# An antibody Fv against the helix-and-loop surface of KhpA

The surface covered by this binder is a stretch of helix, loop and helix on the RNA-binding protein KhpA from unclassified Candidatus Dependentiae, together with the end of the target chain. It mixes hydrophobic side chains with glycines and charged groups. All structures and binding effects described here are computed, and none has been measured.

The target sequence, possibly one domain of the protein, is: MVEKLLEYLVKQLVTQPESVMVSSVEADGKCTIQVRVAQQDIARVIGSEGRILRSLRTMGGVSGALKNKEIVVEILK

The starting Fv is: VH: QVQLQQSGPGLVKPSQTLSLTCTVAGGSISFNGYIWSWIRQPAGKGLEWIGRIDYSGSTDYNPSLKSRVTISVDTSKNQFSLRLSSVTAEDTAVYYCARGVSLSAPLYGLFRVWGKGTTVTVSS VL: AIRMTQSPSSLSASVGDRVTITCQASQDVDIWLNWYQQKPGKAPKLLIYVASGLQTGVPSRFSGSGFGTDFTFTISSLQPEDIATYYCQQTDSILPTFGQGTKLEIK

This is the structural model for those sequences.
């Protein structure tokens, strides 16, 4: 569920929304949400001084806490 | 708005220890979202990263300087400091403190906020 | 250590000109390349982050592009206040390194 929210939000931030892919990997009680975007869009997803990426990670963390789950958000190259 | 206020002596004799302090104003050094660096620039030359420290005291140093460098943090004074031992004329430079982003390793060196610099001369 | 080589080392251009500066890394640094402007007696100022991101408050005439080992910094229409030395910086490795600088002057 948080994956679909993150996918929607990232698509609004980028110039190539069709290149956005969000997937998750679960291991050892930890869910890693992997976000892939076009290379020229990586800076947009990070944002000025990392503000956008920090917000995305906070959303994952809050969602995880509500579900008694560790959720970490990463940007894949 | 965060400002980095530098202090320390501008003249140091060879073989002595250079000691500089950077005070964080308008923000907290205890916040875990940032990481704090020292960078230097010899006159007419490029920039050289010296090292960094986070709020917990964890450090990384430039391997070329590691044997002579100590960076420390004093959260009660909202300060971090540089000590460079056994200085020579080659350590003469402008020294800057700067703030990076502690979100992921490639952002540690993203320096948006800088101190104004301290000119340090190593001379007999 | 990753060596960053800028070209040219200096250049002189007229107001309104398009200025291009290149930065070459000695190994692949992916997109982890920033650009700074430094005026005499001042600390460096971040202009471009992560190859192409425009830092808040930086005029849109500044831009960056590239990945891997070859990066480009462009001023689309040079202004008098753009007199400065420009530095690229990689942050892919734990040891961030800067280019040697490009001194830009106005004719």
């Amino acid at each position: 569920m948080v994956e679909k929210l993150l996918e929607y939000l990232v698509k609004q931030l980028v110039t190539q929304p069709e290149s956005v892919m969000v997937s998750s990997v679960e291991a050892d009680g930890k869910c890693t949400i992997q976000v892939r975007v076009a290379q020229q869009d990586i800076a947009r997803v990070i944002g000025s001084e990392g503000r956008i990426l920090r917000s995305l990670r906070t959303m994952g963390g809050v969602s995880g806490a509500l579900k008694n789950k560790e959720i970490v958000v990463e940007i894949l190259k | 708005q965060v400002q980095l206020q530098q202090s320390g002596p501008g003249l140091v004799k060879p073989s002595q220890t250079l000691s500089l302090t950077c005070t964080v104003a308008g923000g907290s050094i205890s916040f875990n979202g940032y990481i704090w660096s020292w960078i230097r620039q010899p006159a007419g030359k490029g920039l050289e990263w010296i090292g960094r420290i986070d709020y917990s005291g964890s450090t990384d140093y430039n391997p070329s300087l590691k044997s002579r460098v100590t960076i420390s943090v004093d959260t009660s004074k909202n300060q971090f400091s540089l000590r460079l031992s056994s200085v020579t004329a080659e350590d003469t430079a402008v020294y800057y403190c700067a703030r990076g982003v502690s979100l992921s390793a490639p952002l540690y060196g993203l320096f948006r906020v800088w101190g104004k610099g301290t000119t340090v001369t190593v001379s007999s | 250590a990753i060596r960053m080589t800028q070209s040219p080392s200096s250049l002189s251009a007229s107001v309104g000109d398009r200025v291009t500066i290149t930065c070459q890394a000695s190994q692949d640094v992916d997109i982890w390349l920033n650009w700074y402007q430094q005026k005499p007696g001042k600390a460096p100022k971040l202009l471009i982050y992560v190859a192409s991101g425009l830092q808040t408050g930086v005029p849109s005439r500044f831009s960056g592009s590239g990945f891997g080992t070859d990066f480009t910094f462009t001023i689309s229409s040079l202004q008098p206040e753009d007199i400065a030395t420009y530095y690229c910086q990689q942050t892919d490795s734990i040891l961030p390194t800067f280019g040697q600088g490009t001194k830009l002057e106005i004719k």

Binder residues are labelled HC (heavy chain) or LC (light chain) and numbered sequentially along each chain; unlabelled residues belong to the target. Initially, CDR-H3 lies across Ile46, Glu49, Gly50, Arg54 and Arg57, while the light chain covers the region from Gln39 to Ser48 and reaches Lys77. Each mutant is compared with the parent sequence, the best design up to that point.

## Around Glu49 and the adjoining loop

HC Arg112 to Ile gives a far worse predicted binder. The CDR-H3 arginine packs against Glu49 and forms a salt bridge with it, whereas the mutant cannot be placed reliably on the target. Isoleucine is shorter and uncharged, so the likely cost is an acidic group left without one of its partners.

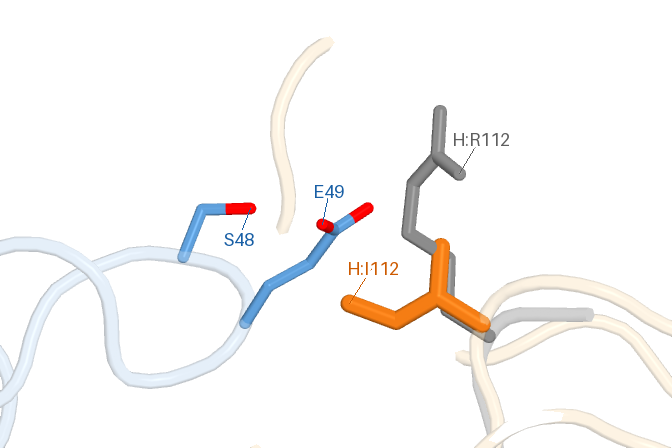
HC Arg112 to Ile near Ser48 and Glu49, with the old side chain gray, the new one orange and target residues blue. Throughout, dashed lines are the polar contacts of just the one model drawn; the text counts only contacts that most of the models share.

What HC Val101 to Gly and LC Ser52 to Leu produce together is much weaker predicted binding. HC Val101 rests against Glu49, and LC Ser52, in CDR-L2, only grazes Gln40 and Ala43. The mutant has no dependable pose. Glycine removes packing and loosens the loop, while leucine adds bulk at the rim; either could be responsible.

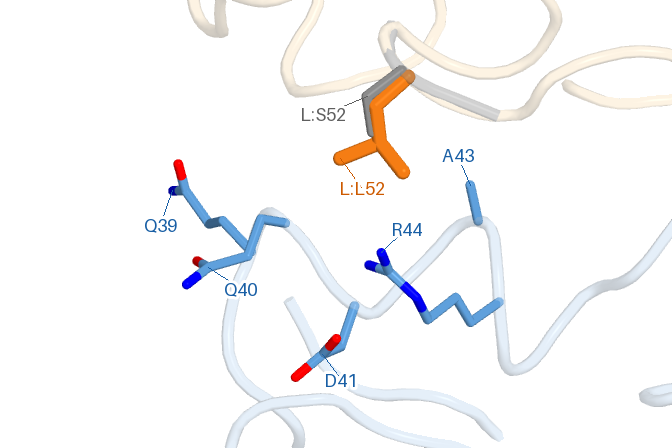
LC Ser52 to Leu, overlaid on the parent pose, beside Gln39, Gln40, Asp41, Ala43 and Arg44.

The form with HC Leu103 to Tyr and LC Tyr49 to Phe is predicted to grip the target far less tightly. HC Leu103 lies against Gly50, Arg54 and Arg57, with a backbone hydrogen bond to Arg57. LC Tyr49, a framework residue, covers Ala43, Gly47 and Ser48 and hydrogen-bonds to the Ser48 backbone. No credible complex emerges, perhaps because the new tyrosine crowds its site or because phenylalanine lacks the hydroxyl for that bond.

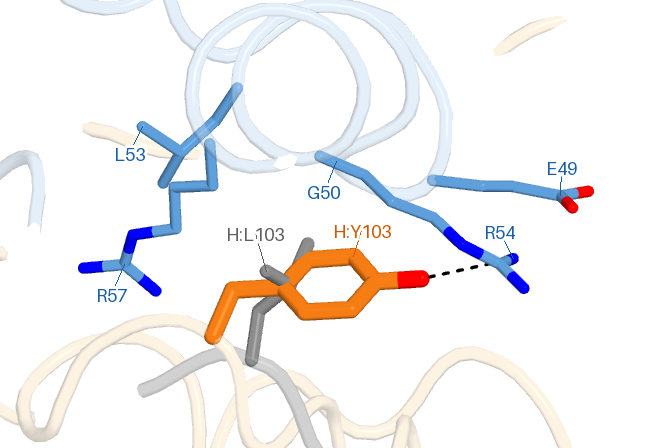
HC Leu103 to Tyr among Glu49, Gly50, Leu53, Arg54 and Arg57.

HC Leu103 to Trp with LC Gln55 to His makes a much poorer binder in the prediction, again with an uncertain pose. Tryptophan may be too broad for the leucine's seat over Gly50. However, histidine may also fail to reproduce the hydrogen bond from LC Gln55 in CDR-L2 to Ser48, so the aromatic ring cannot be blamed alone.

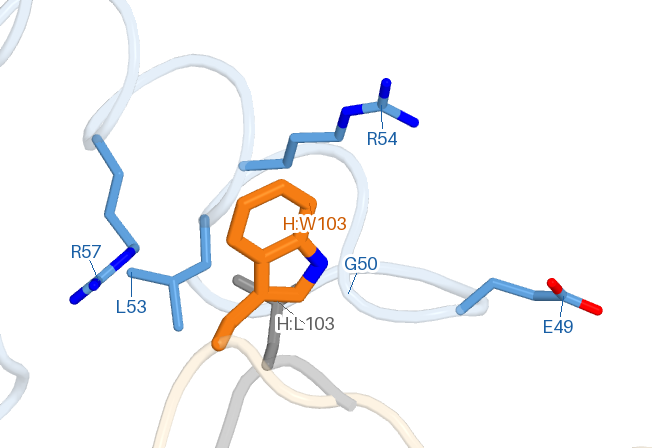
HC Leu103 to Trp against Glu49, Gly50, Leu53, Arg54 and Arg57.

## The CDR-H1 and CDR-L1 flanks

HC Phe31 to Val produces far weaker computed binding, with no well-defined complex. This CDR-H1 phenylalanine has no persistent contact with the target, so the contacts do not explain the loss.

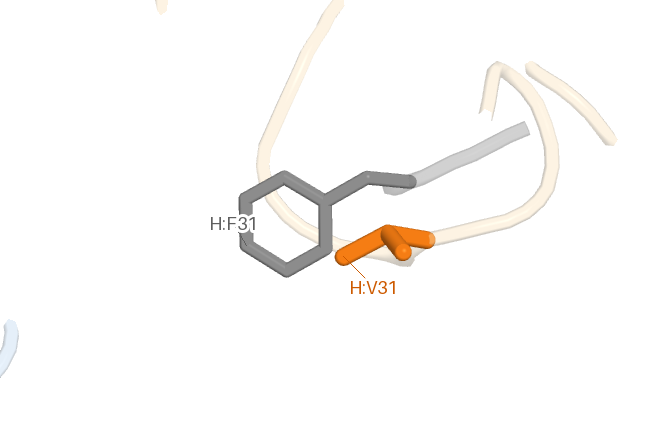
HC Phe31 to Val, with no target residue close enough to be drawn.

The mutant carrying HC Leu107 to Asn and LC Asp30 to Leu is expected to hold the target far less tightly. In the parent sequence, HC Leu107 meets Ile46 and LC Asp30 lies against Lys77; the mutant's placement is unresolved. Both mutations mismatch the local chemistry, putting an amide opposite a hydrocarbon and a hydrocarbon opposite a positive charge.

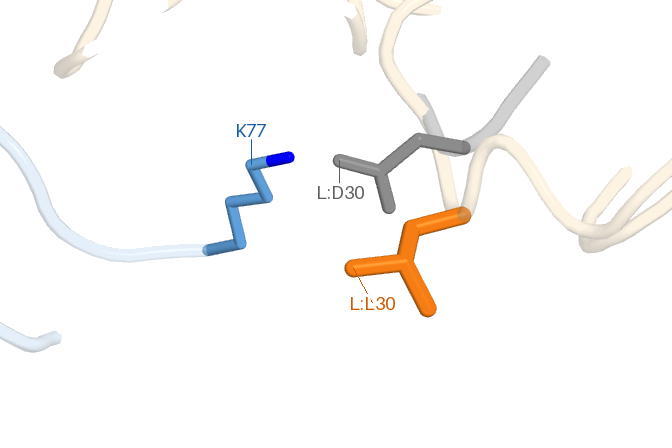
LC Asp30 to Leu next to Lys77.

LC Asp30 to Leu on its own is also a far worse predicted binder, without a reliable pose. Losing the negative charge beside Lys77 is the plausible cause. Because this mutation suffices for a large loss, the preceding pair says little about HC Leu107.

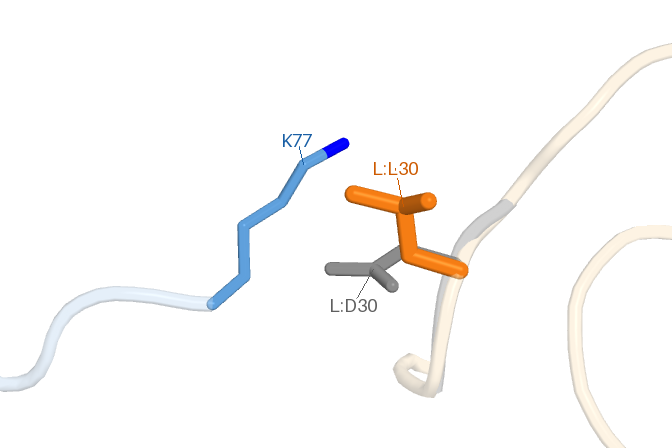
LC Asp30 to Leu, superimposed on the parent pose, with Lys77.

Combining HC Val101 to Gln with LC Ile31 to Pro greatly weakens modelled binding. The original residues pack against Glu49 and Ile42, respectively, and the mutant settles into no convincing arrangement. Glutamine replaces a compact side chain with a long polar one, and proline may distort CDR-L1, but their effects cannot be separated.

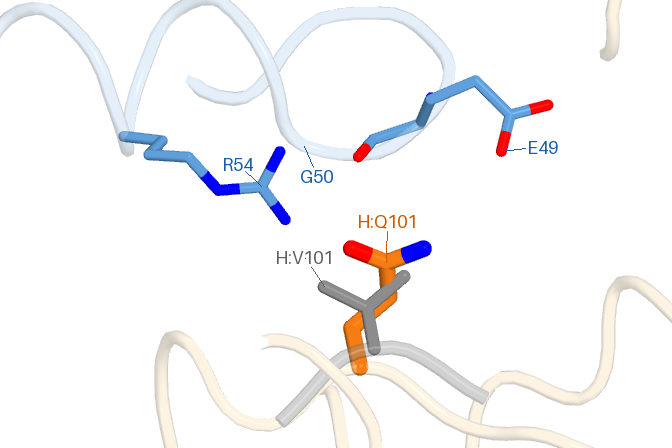
HC Val101 to Gln near Glu49, Gly50 and Arg54.

## Along the Arg54 helix

The form with HC Leu103 to Ile and HC Pro106 to Ile is predicted to grip the target more tightly. HC Ile103 keeps the contacts with Gly50 and Arg54 and the backbone bond to Arg57, but its packing shifts from Arg57 to Leu53. HC Ile106 brushes Ile46, where the proline made no lasting contact. Better hydrophobic matching may explain the gain, although neither mutation is tested alone. Both enter the parent sequence.

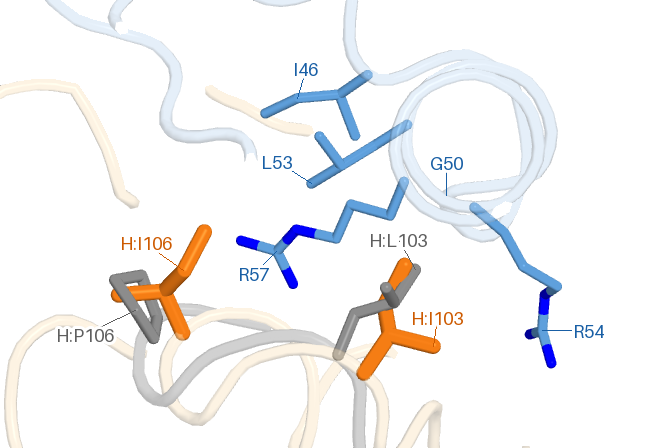
HC Leu103 to Ile and HC Pro106 to Ile with Ile46, Gly50, Leu53, Arg54 and Arg57.

HC Gly33 to Val with LC Asp30 to Ser yields a much worse predicted binder, whose position on the target is uncertain. In the current parent sequence, the HC Gly33 backbone hydrogen-bonds to Arg54, and LC Asp30 forms a salt bridge with Lys77. Serine cannot supply that charge, which may be enough to explain the result; valine's share is unknown.

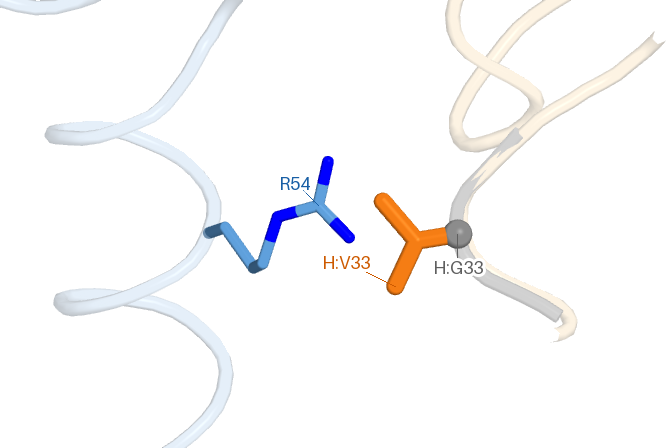
HC Gly33 to Val, laid onto the parent pose, beside Arg54.

What HC Ser102 to Ala produces is far weaker predicted binding and no trustworthy pose. The serine makes no consistent target contact, so the interface offers no direct explanation. Its hydroxyl might help shape CDR-H3 between HC Val101 and HC Ile103.

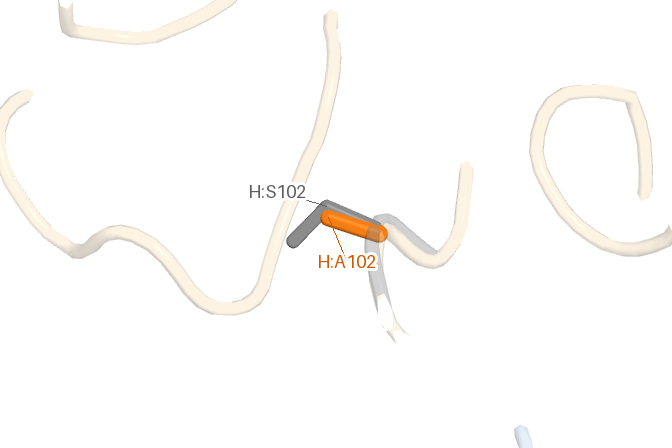
HC Ser102 to Ala, overlaid on the parent pose, with no target residue near enough to show.

The mutant with HC Phe31 to Val and HC Asn32 to Ser binds more tightly in the model. A slight contact with Arg54 passes from HC Phe31 to HC Ser32, and the HC Gly33 backbone bond to Arg54 disappears. These changes do not account for the gain. The same valine fared badly alone in the starting design, so its effect may depend on the serine or the altered CDR-H3. Both mutations are carried forward.

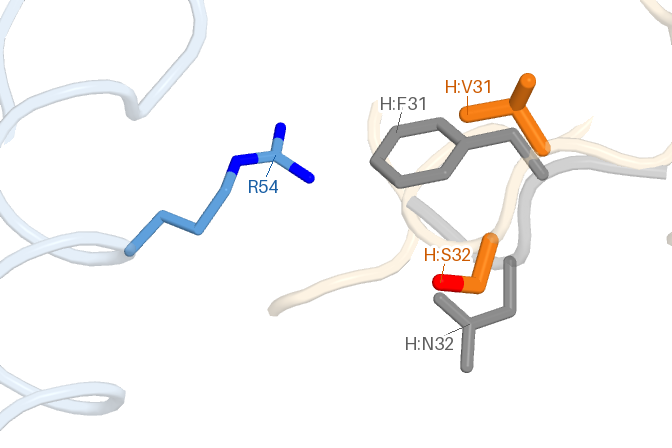
HC Phe31 to Val and HC Asn32 to Ser near Arg54.

HC Ile103 to Asn with LC Val50 to Arg makes a far poorer predicted binder that lacks a settled pose. HC Ile103 covers Gly50, Leu53 and Arg54, while LC Val50 in CDR-L2 sits against Ala43 and Ile46. Each mutation puts a polar or charged group onto a largely nonpolar patch, where shedding water is probably costly, and either could dominate.

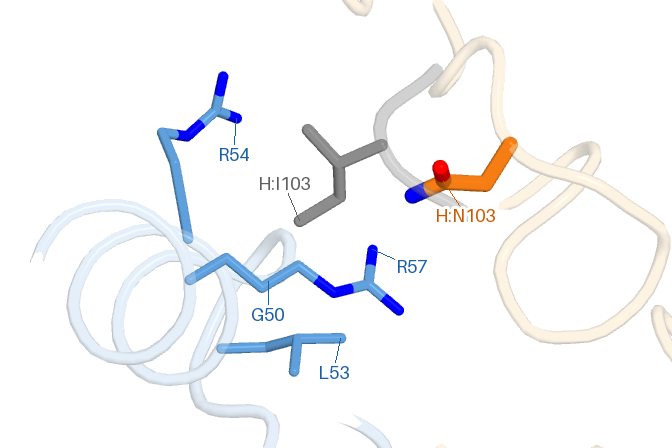
HC Ile103 to Asn, superimposed on the parent pose, among Gly50, Leu53, Arg54 and Arg57.

HC Tyr34 to Gly weakens computed binding greatly and leaves the complex poorly defined. The tyrosine makes only glancing contact with Glu49 and Arg54, which seems too little to explain the loss. Its ring may instead support the heavy-chain loops, a role glycine could not fill.

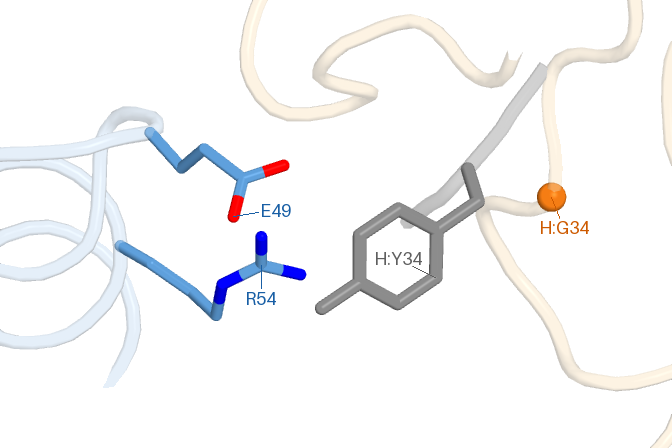
HC Tyr34 to Gly, laid onto the parent pose, with Glu49 and Arg54.

## The Lys77 and Arg54 edges

The LC Ile31 to Leu form is predicted to hold the target more tightly. Leucine preserves the packing against Gln39 and Ile42 and also reaches Lys77, as does the framework residue LC Phe67. Moving the branch point away from the backbone apparently lets these residues gather around the lysine, whose long stem suits hydrophobic packing. The mutation joins the parent sequence.

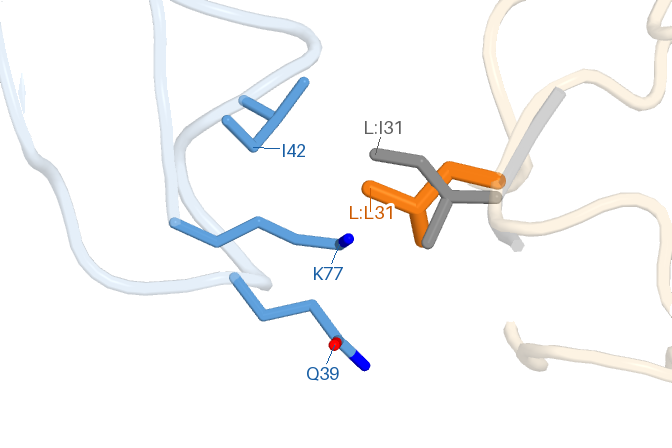
LC Ile31 to Leu with Gln39, Ile42 and Lys77.

LC Asp30 to Thr gives a far worse predicted binder. The salt bridge to Lys77 becomes a marginal touch, and both LC Leu31 and LC Phe67 lose the lysine, although LC Trp32 now packs against it. Together with the leucine and serine mutants, this suggests that the negative charge holds Lys77 in place and that polarity alone is insufficient.

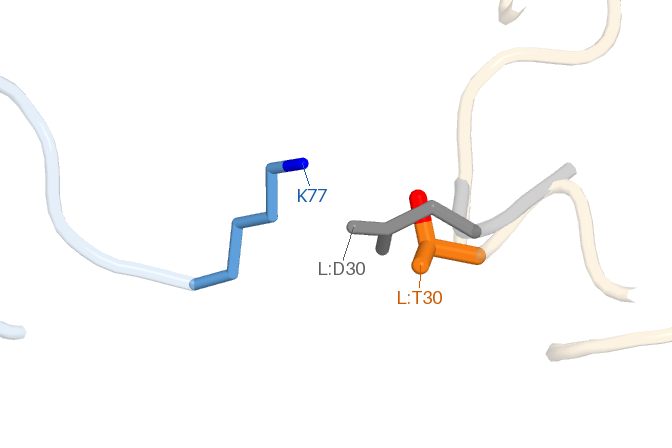
LC Asp30 to Thr beside Lys77.

HC Gly33 to Pro leaves predicted binding essentially unaltered. Proline packs against Arg54, which the glycine by now only skims, while LC Phe67 loses its contact with Lys77. The changes may offset each other, and the position evidently need not be glycine in this background. The parent sequence is retained.

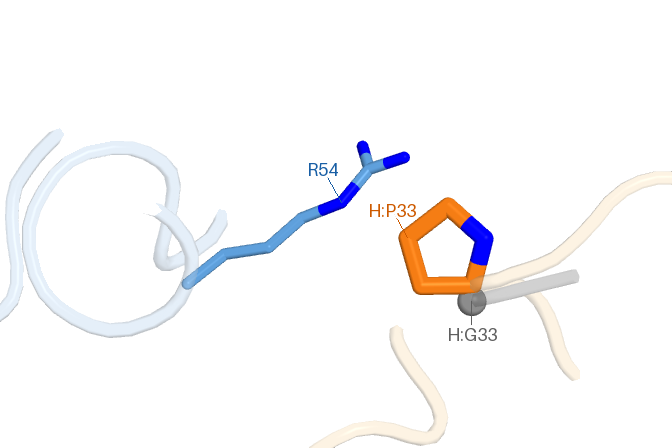
HC Gly33 to Pro next to Arg54.

## The interface as a whole

The best design combines HC Phe31 to Val, HC Asn32 to Ser, HC Leu103 to Ile, HC Pro106 to Ile and LC Ile31 to Leu. It is predicted to bind far better than the starting Fv, and its modelled interface is well defined.

Its sequence is: VH: QVQLQQSGPGLVKPSQTLSLTCTVAGGSISVSGYIWSWIRQPAGKGLEWIGRIDYSGSTDYNPSLKSRVTISVDTSKNQFSLRLSSVTAEDTAVYYCARGVSISAILYGLFRVWGKGTTVTVSS VL: AIRMTQSPSSLSASVGDRVTITCQASQDVDLWLNWYQQKPGKAPKLLIYVASGLQTGVPSRFSGSGFGTDFTFTISSLQPEDIATYYCQQTDSILPTFGQGTKLEIK

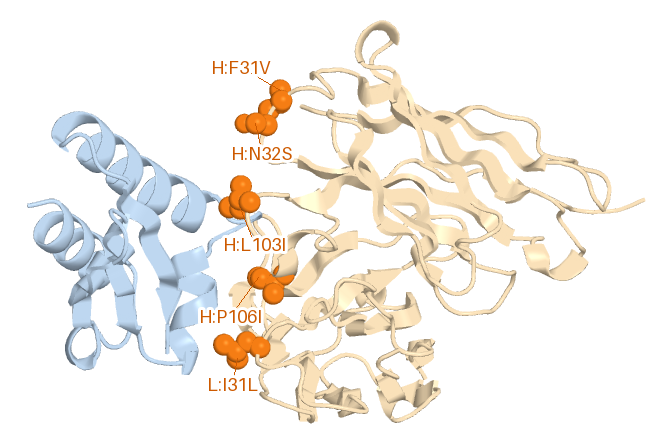
The final complex, with the target pale blue, the binder pale orange and side chains that differ from the start as orange spheres.

The predictions favor complementary charges at Glu49 and Lys77. Glu49 pairs with HC Arg112 and the untested HC Arg99, with HC Val101 packed alongside. Lys77 calls for an acidic partner at LC Asp30, supported by LC Leu31 and LC Phe67, which also cover Gln39.

Elsewhere, the favored designs present hydrophobic side chains: the compact HC Ile103 over Gly50, Leu53 and Arg54, and HC Leu107, LC Trp32 and LC Val50 around Ile42, Ala43 and Ile46. LC Tyr49 and LC Gln55 supply hydrogen bonds to Ser48.

The clearest predicted liabilities are removing the charge from HC Arg112 or LC Asp30 and trimming HC Ser102 or HC Tyr34, despite their scant target contact. Aromatic or polar replacements for HC Ile103 also look unfavorable, though that evidence comes only from paired mutations.